A nanobody against a MoaF-like domain, variant by variant

The starting design was a nanobody set against a MoaF-like domain-containing protein from an Acidobacteriota bacterium.

Target: MNSVQEAQRMNPLSGKTIRWRFVDDPIGGSYEHSFNEDGSVTWRITEGQYKGATATEKSYAGVKVNDRTWAVSYLGAAGHTLTVVLNLDDGRAVGFASNDKSWYALSGTFEVFN

Starting nanobody: QVQLQESGGGLVQPGGSLRLSCAASGTISKDNDMGWYRQAPGKERELVASIVYLMNALYAESVEGRFTISRDNVKNTLYLQMNSLKPEDTAMYYCRDEKSGSWGQGTQVTVSS

Computed backbone of the complex, before any changes:
């Protein structure tokens, strides 16, 4: 088993739902991401003009940075990529959203719930 | 100012399909985010689908997998392909230029047997 597969199996976010809030989010809201046990990820926009928009993406990857910090990333079927690093100790989230034309750096906070 | 005119609504049986069109005129950028919203009697207007630069396309949960939003930048026209229609899809459908906040006048979609 390679280190990516082992990190994925130890992923503390599997089966969890995370709500994120990012400063100066160009889409304008907060997001929920459910990291499903089958390896898919369901996202939903929970605030702002696009509230209620959702999709389930085929798969995501979780990568351990250290015992308290995990990166998660996925490629959406619409062609966008989200990559976020989550500090489980202080609730900070940082990362990037991108597509074939641009990207944005993201910084904010998150909370975990079932 | 953007002017928007929807068309393509009508009466259709459950399981049927419709294609809505929204012709845009006036001062418009082909890079503007644009979307479809709907309002059933007694309910608030809700998002159906939107073309958004960063996400490409967004869909409400109730229509994801059944509806497809698209745009023809040559014709300045936004489309909504609605398949597998259900009675709960019955509503007035509105086109919106997300940048300016301008709305069209709406086109009625009625799904009943």
């Amino acid at each position: 088993m390679n280190s990516v597969q082992e990190a994925q199996r130890m992923n503390p976010l599997s089966g969890k739902t995370i709500r994120w809030r990012f400063v100066d989010d160009p889409i304008g809201g907060s997001y929920e991401h459910s990291f499903n046990e089958d390896g898919s990820v369901t996202w939903r926009i929970t605030e702002g003009q696009y509230k209620g928009a959702t999709a389930t993406e085929k798969s995501y990857a979780g990568v351990k940075v250290n015992d308290r910090t995990w990166a998660v990333s996925y490629l959406g079927a619409a062609g966008h990529t989200l990559t976020v690093v989550l500090n489980l100790d202080d609730g900070r989230a940082v990362g990037f959203a991108s597509n074939d034309k641009s990207w944005y750096a993201l910084s904010g906070t998150f909370e975990v719930f079932n | 100012q953007v002017q928007l005119q929807e068309s393509g609504g009508g009466l259709v049986q459950p399981g049927g399909s419709l294609r809505l069109s929204c012709a845009a005129s006036g001062t418009i950028s082909k890079d503007n985010d644009m979307g479809w919203y709907r309002q059933a009697p007694g309910k608030e207007r809700e998002l159906v689908a939107s073309i958004v630069y960063l996400m490409n396309a967004l869909y409400a949960e109730s229509v994801e997998g059944r509806f497809t939003i698209s745009r023809d930048n040559v014709k300045n026209t936004l489309y909504l392909q609605m398949n597998s229609l259900k009675p709960e899809d019955t509503a007035m459908y509105y086109c919106r230029d997300e940048k300016s906040g301008s709305w069209g006048q709406g086109t009625q979609v009625t799904v009943s047997s």

Numbering runs sequentially along each chain, without an antibody scheme. All structures and binding effects here are a model's educated guesses, not measurements.

Most contacts came from CDR2. The binder's L54 lay against target I27 and Y104, M55 against I27, W43 and H80, and L58 against W43, I45 and Y50. Binder N56 hydrogen-bonded to the backbone of target A78, and Y59 paired backbone to backbone with target T54. From CDR3, E98 reached target Q49 and Y50. This design was the first reference, the running best on which each variant was built.

Variant 1. D33T+E98R was predicted to be harmful. Binder D33, in CDR1, had grazed target Y50, while E98 had hydrogen-bonded to Q49. The variant could not be placed reliably, so whether the loss of two acids or the long, positive arginine mattered remained unclear.

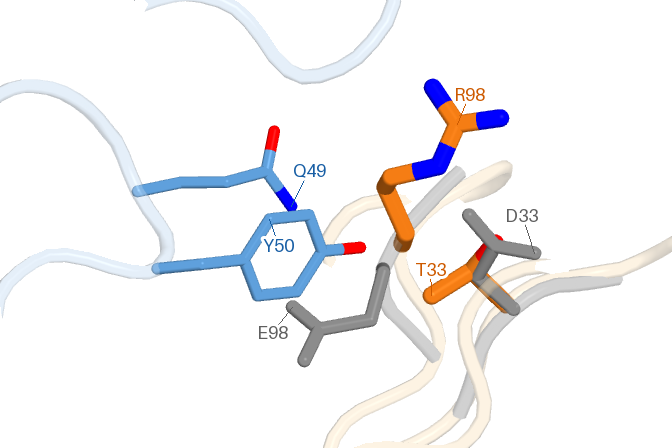
E98R+D33T laid onto the earlier pose near target Q49 and Y50, with old side chains gray, new ones orange and target residues blue. Each close-up shows one of several predicted models, with close polar atoms joined by dashes; only those that persist from model to model count as bonds in the text.

Variant 2. With M55I+E98D, predicted affinity increased. Binder I55 kept target I27 and H80 but lost W43. The shorter D98 hydrogen-bonded to both Q49 and Y50, and framework E61 gained a salt bridge to target R44. The added polar contacts may explain the gain, though neither substitution was isolated. This became the reference.

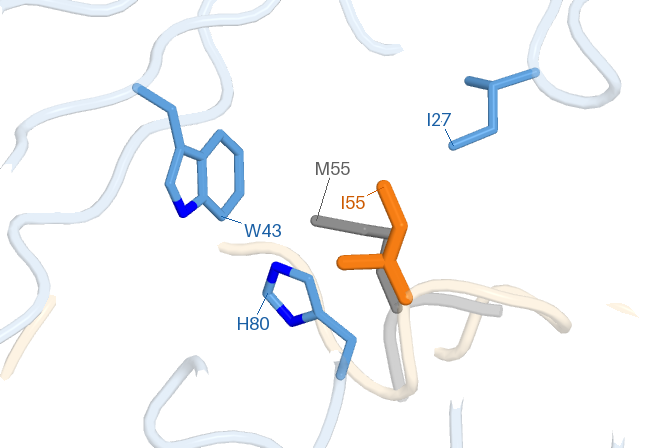
M55I beside target I27, W43 and H80.

Variant 3. S50R+L54E+N56D badly underperformed in silico, leaving no dependable pose. In the binder's CDR2, S50 had touched target Y50, L54 had rested on A97 and Y104, and N56 had hydrogen-bonded to A78 and N99. Three charges arrived together, and the one replacing leucine may have been especially costly to bury.

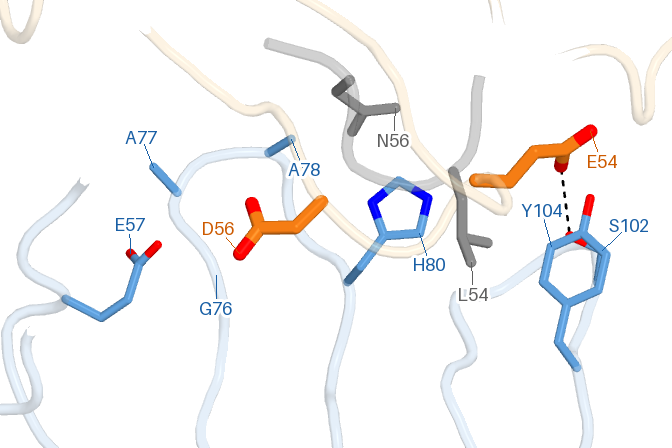
L54E+N56D among target residues including A78, H80 and Y104.

Variant 4. I55Q alone made the modelled interaction much weaker. Binder I55 had nestled against target I27 and H80, whereas the glutamine variant had no trustworthy placement. This spot probably favors a hydrocarbon side chain over an amide that needs hydrogen-bond partners.

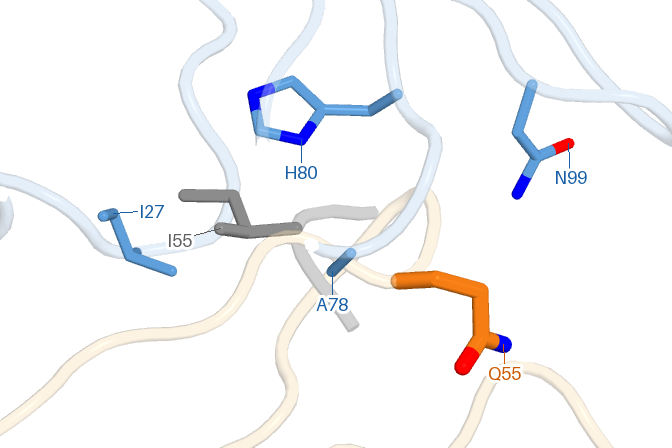
I55Q near target I27, A78, H80 and N99.

Variant 5. N32D+N56D+L58F was predicted to be strongly deleterious, and its pose was uncertain. Binder N32 had made no lasting contact, N56 had bonded to target A78 and N99, and L58 had leaned on W43, Y50 and A53. Phenylalanine may have crowded that patch, but two new acids came with it.

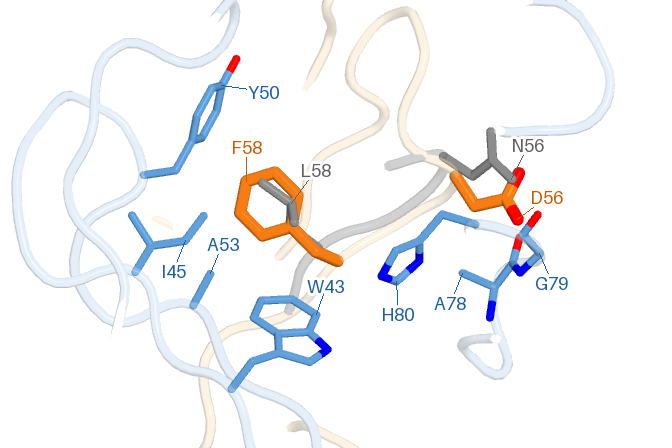
N56D+L58F laid onto the earlier pose, with target W43, Y50, A78 and their neighbors.

Variant 6. A57G was predicted to be neutral. Alanine and glycine alike only brushed target A78, suggesting that the methyl group did little. Nearby, binder Y53 gained target Y104, while N56 lost its hydrogen bond to N99 and L58 left A53. The reference stayed.

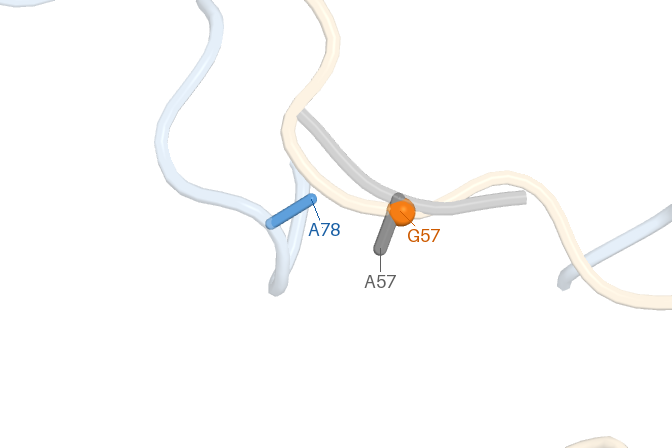
A57G next to target A78.

Variant 7. K30D outperformed the reference in silico and replaced it. Neither residue at this CDR1 position touched the target consistently, so the contacts did not explain the gain. A longer-range effect of reversing the charge was possible.

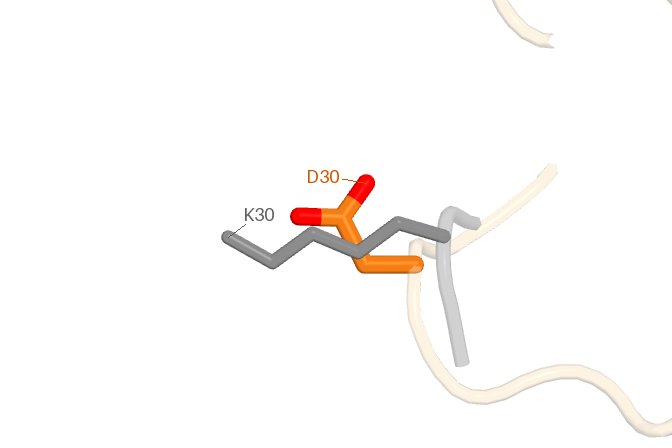
K30D, with no target residue close enough to draw.

Variant 8. Predicted affinity decreased sharply with V52I+I55V, and no convincing pose emerged. Binder V52 had touched target I27 and Y50, and I55 had touched I27 while its backbone bonded to H80. Both swaps preserved hydrophobicity, so shape may have been the problem.

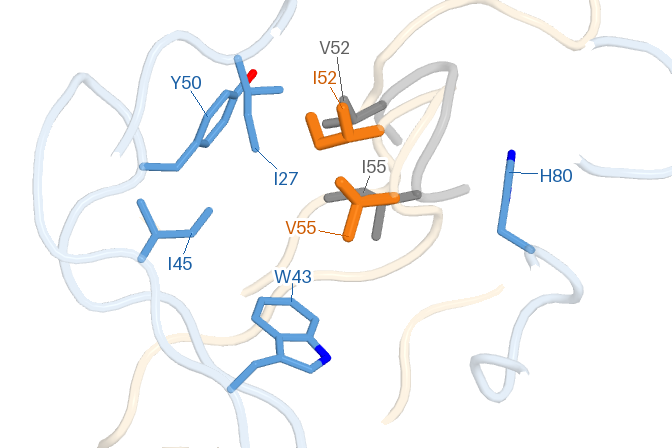
I55V+V52I near target I27, W43, Y50 and H80.

Variant 9. For I55L+N56P, the modelled interaction got far weaker and the placement became unreliable. Binder I55 had met target I27 and H80, and N56 had bonded to A78 and N99. Proline cannot donate hydrogen bonds and restricts the backbone, a plausible cause, although leucine's different branching could also have contributed.

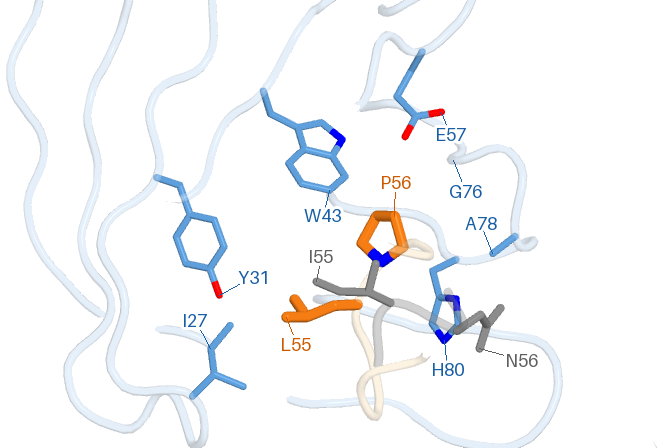
I55L+N56P near target I27, W43, A78 and H80.

Variant 10. D33Y+L58A was predicted to be very harmful. Binder D33 had skimmed target Y50, and L58 had covered Y50 and A53. One position grew and the other shrank beside the same tyrosine, and without a credible pose their effects could not be separated.

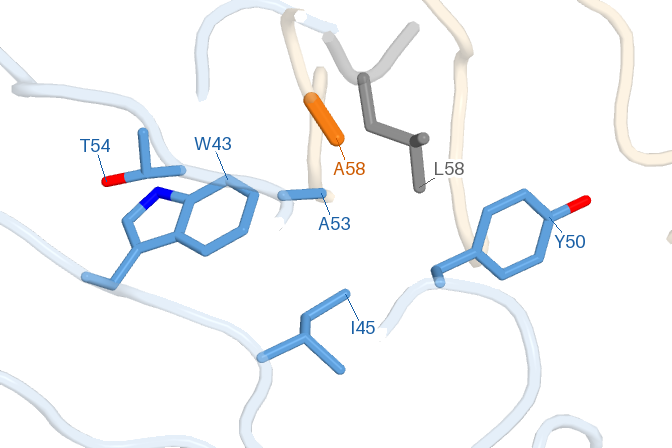
L58A facing target W43, I45, Y50, A53 and T54.

Variant 11. Y53L+N56T+A57P underperformed heavily in silico, with no settled pose. Binder Y53 had rested on target P26, while N56 and, faintly, A57 had met A78. A branched threonine followed by proline may have distorted this stretch of CDR2.

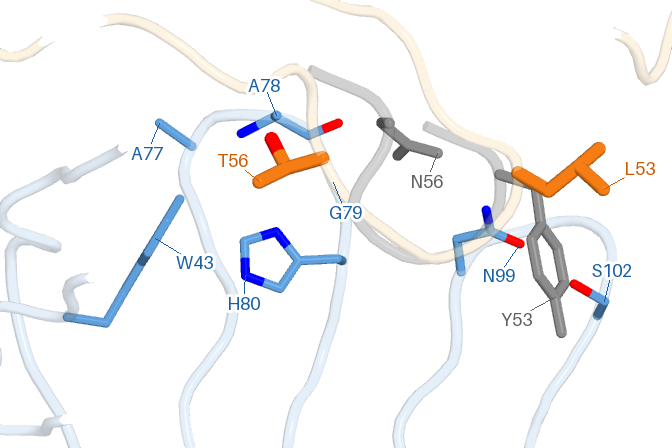
N56T+Y53L laid onto the earlier pose near target A78, H80, N99 and S102.

Variant 12. N56D+L58A was predicted to be beneficial and became the reference. Where N56 had bonded to target A78 and N99, D56 accepted hydrogen bonds from the backbone of A77, A78, G79 and H80, despite the like charge of nearby E57. A run of backbone NH groups is a classic seat for a carboxylate. Binder A58 traded target Y50 for W43 and kept A53. In CDR1, D30 gained a salt bridge to target K101, and D33 a hydrogen bond to Y50. Both substitutions had appeared in losing combinations, so context seemed to matter; perhaps the smaller residue at 58 let the aspartate settle in.

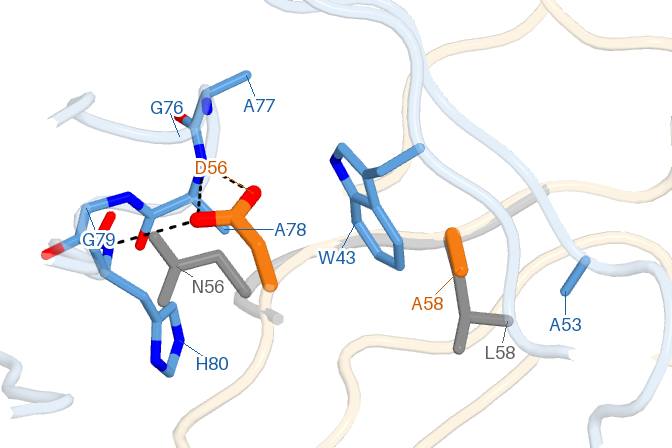
N56D+L58A with target W43, A53 and G76 to H80, the old binder laid onto the new pose.

Variant 13. D33N+D56G lowered predicted affinity. Binder N33 still touched target Y50 but lost the hydrogen bond, and G56 merely grazed W43 and H80. The salt bridge from D30 to target K101 also went. Losing the aspartate's backbone bonds was the likeliest cause.

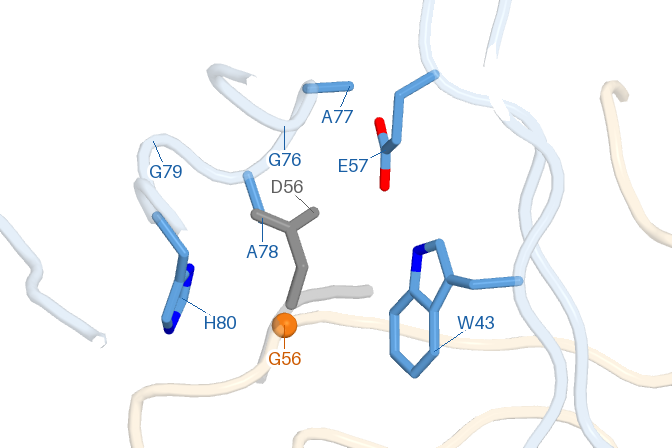
D56G beside target W43, E57 and G76 to H80.

Variant 14. D33S+D98E was predicted to be harmless, but was not carried forward. Binder S33 gave up the hydrogen bond to target Y50, while E98 lay against that ring, which D98 had by then only brushed. The D30 salt bridge disappeared too, suggesting that it was dispensable.

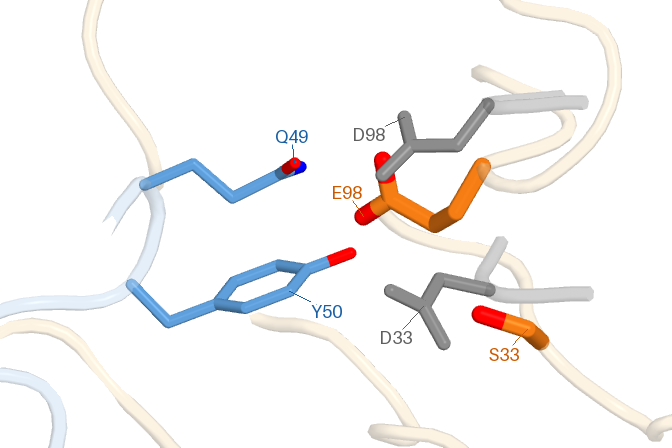
D98E+D33S near target Q49 and Y50.

Variant 15. The modelled interaction got stronger with D33S+M34L+I55V, the next reference. Binder S33 retained the hydrogen bond to target Y50, and position 34 stayed out of contact. V55 added target I27 to the Y31 and W43 that isoleucine had touched, while binder V52 and Y53 regained I27 and P26. Valine may have fitted better here than alongside V52I in variant 8, though no single substitution could be credited.

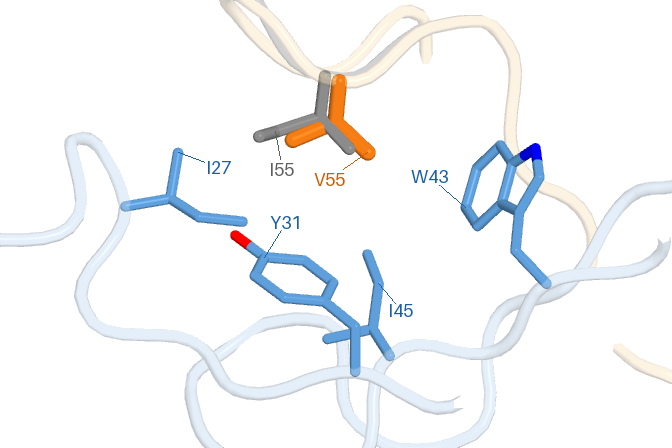
I55V among target I27, Y31, W43 and I45.

Variant 16. I51T+L54N+A57Y was predicted to be deleterious, and the pose shifted. Binder T51 lost target A78, while Y57 settled against A77 and A78. L54 had spanned target P26, A97 to N99, S102 and Y104, but N54 only skimmed H80. That lost packing probably outweighed the tyrosine's gains.

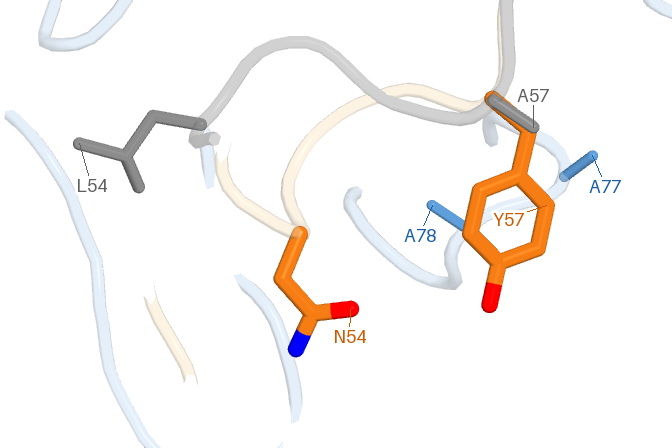
L54N+A57Y near target A77 and A78, the old binder laid onto the new pose.

Variant 15 was the best overall, far outperforming the start in silico with a confidently modelled interface. It carried K30D, D33S, M34L, M55V, N56D, L58A and E98D.

Final nanobody: QVQLQESGGGLVQPGGSLRLSCAASGTISDDNSLGWYRQAPGKERELVASIVYLVDAAYAESVEGRFTISRDNVKNTLYLQMNSLKPEDTAMYYCRDDKSGSWGQGTQVTVSS

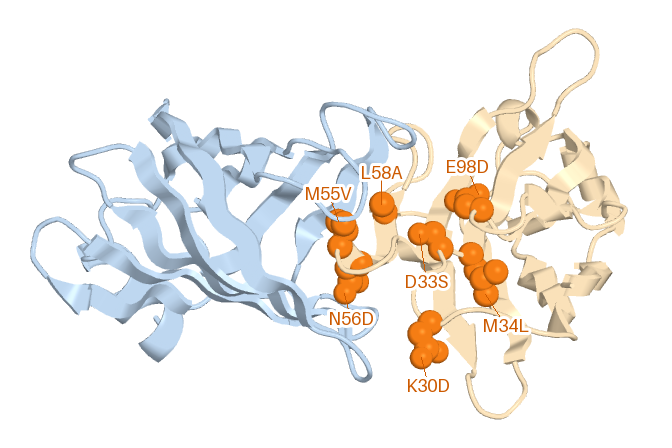
The final complex, target pale blue and binder pale orange, with side chains that differ from the start as orange spheres.

What does this target want? The predictions favor an interface carried by CDR2: leucine at binder position 54 against target P26, A97 and Y104, and compact hydrophobic residues at 52 and 55 around I27, with valine 55 also reaching Y31 and W43. They favor aspartate at 56 for the backbone of target A77 to H80, when paired with alanine at 58. Binder Y59 supplies a backbone pairing with target T54.

At the edges, they favor small hydrogen-bonding residues at binder 33 and 98 facing target Y50, and acids at 30 and 61 opposite K101 and R44. They argue against glutamine at 55 and, less firmly because these came in combinations, against polar residues at 54, proline at 56 or 57, glycine at 56, aromatics at 33 or 58, and arginine at 50 or 98.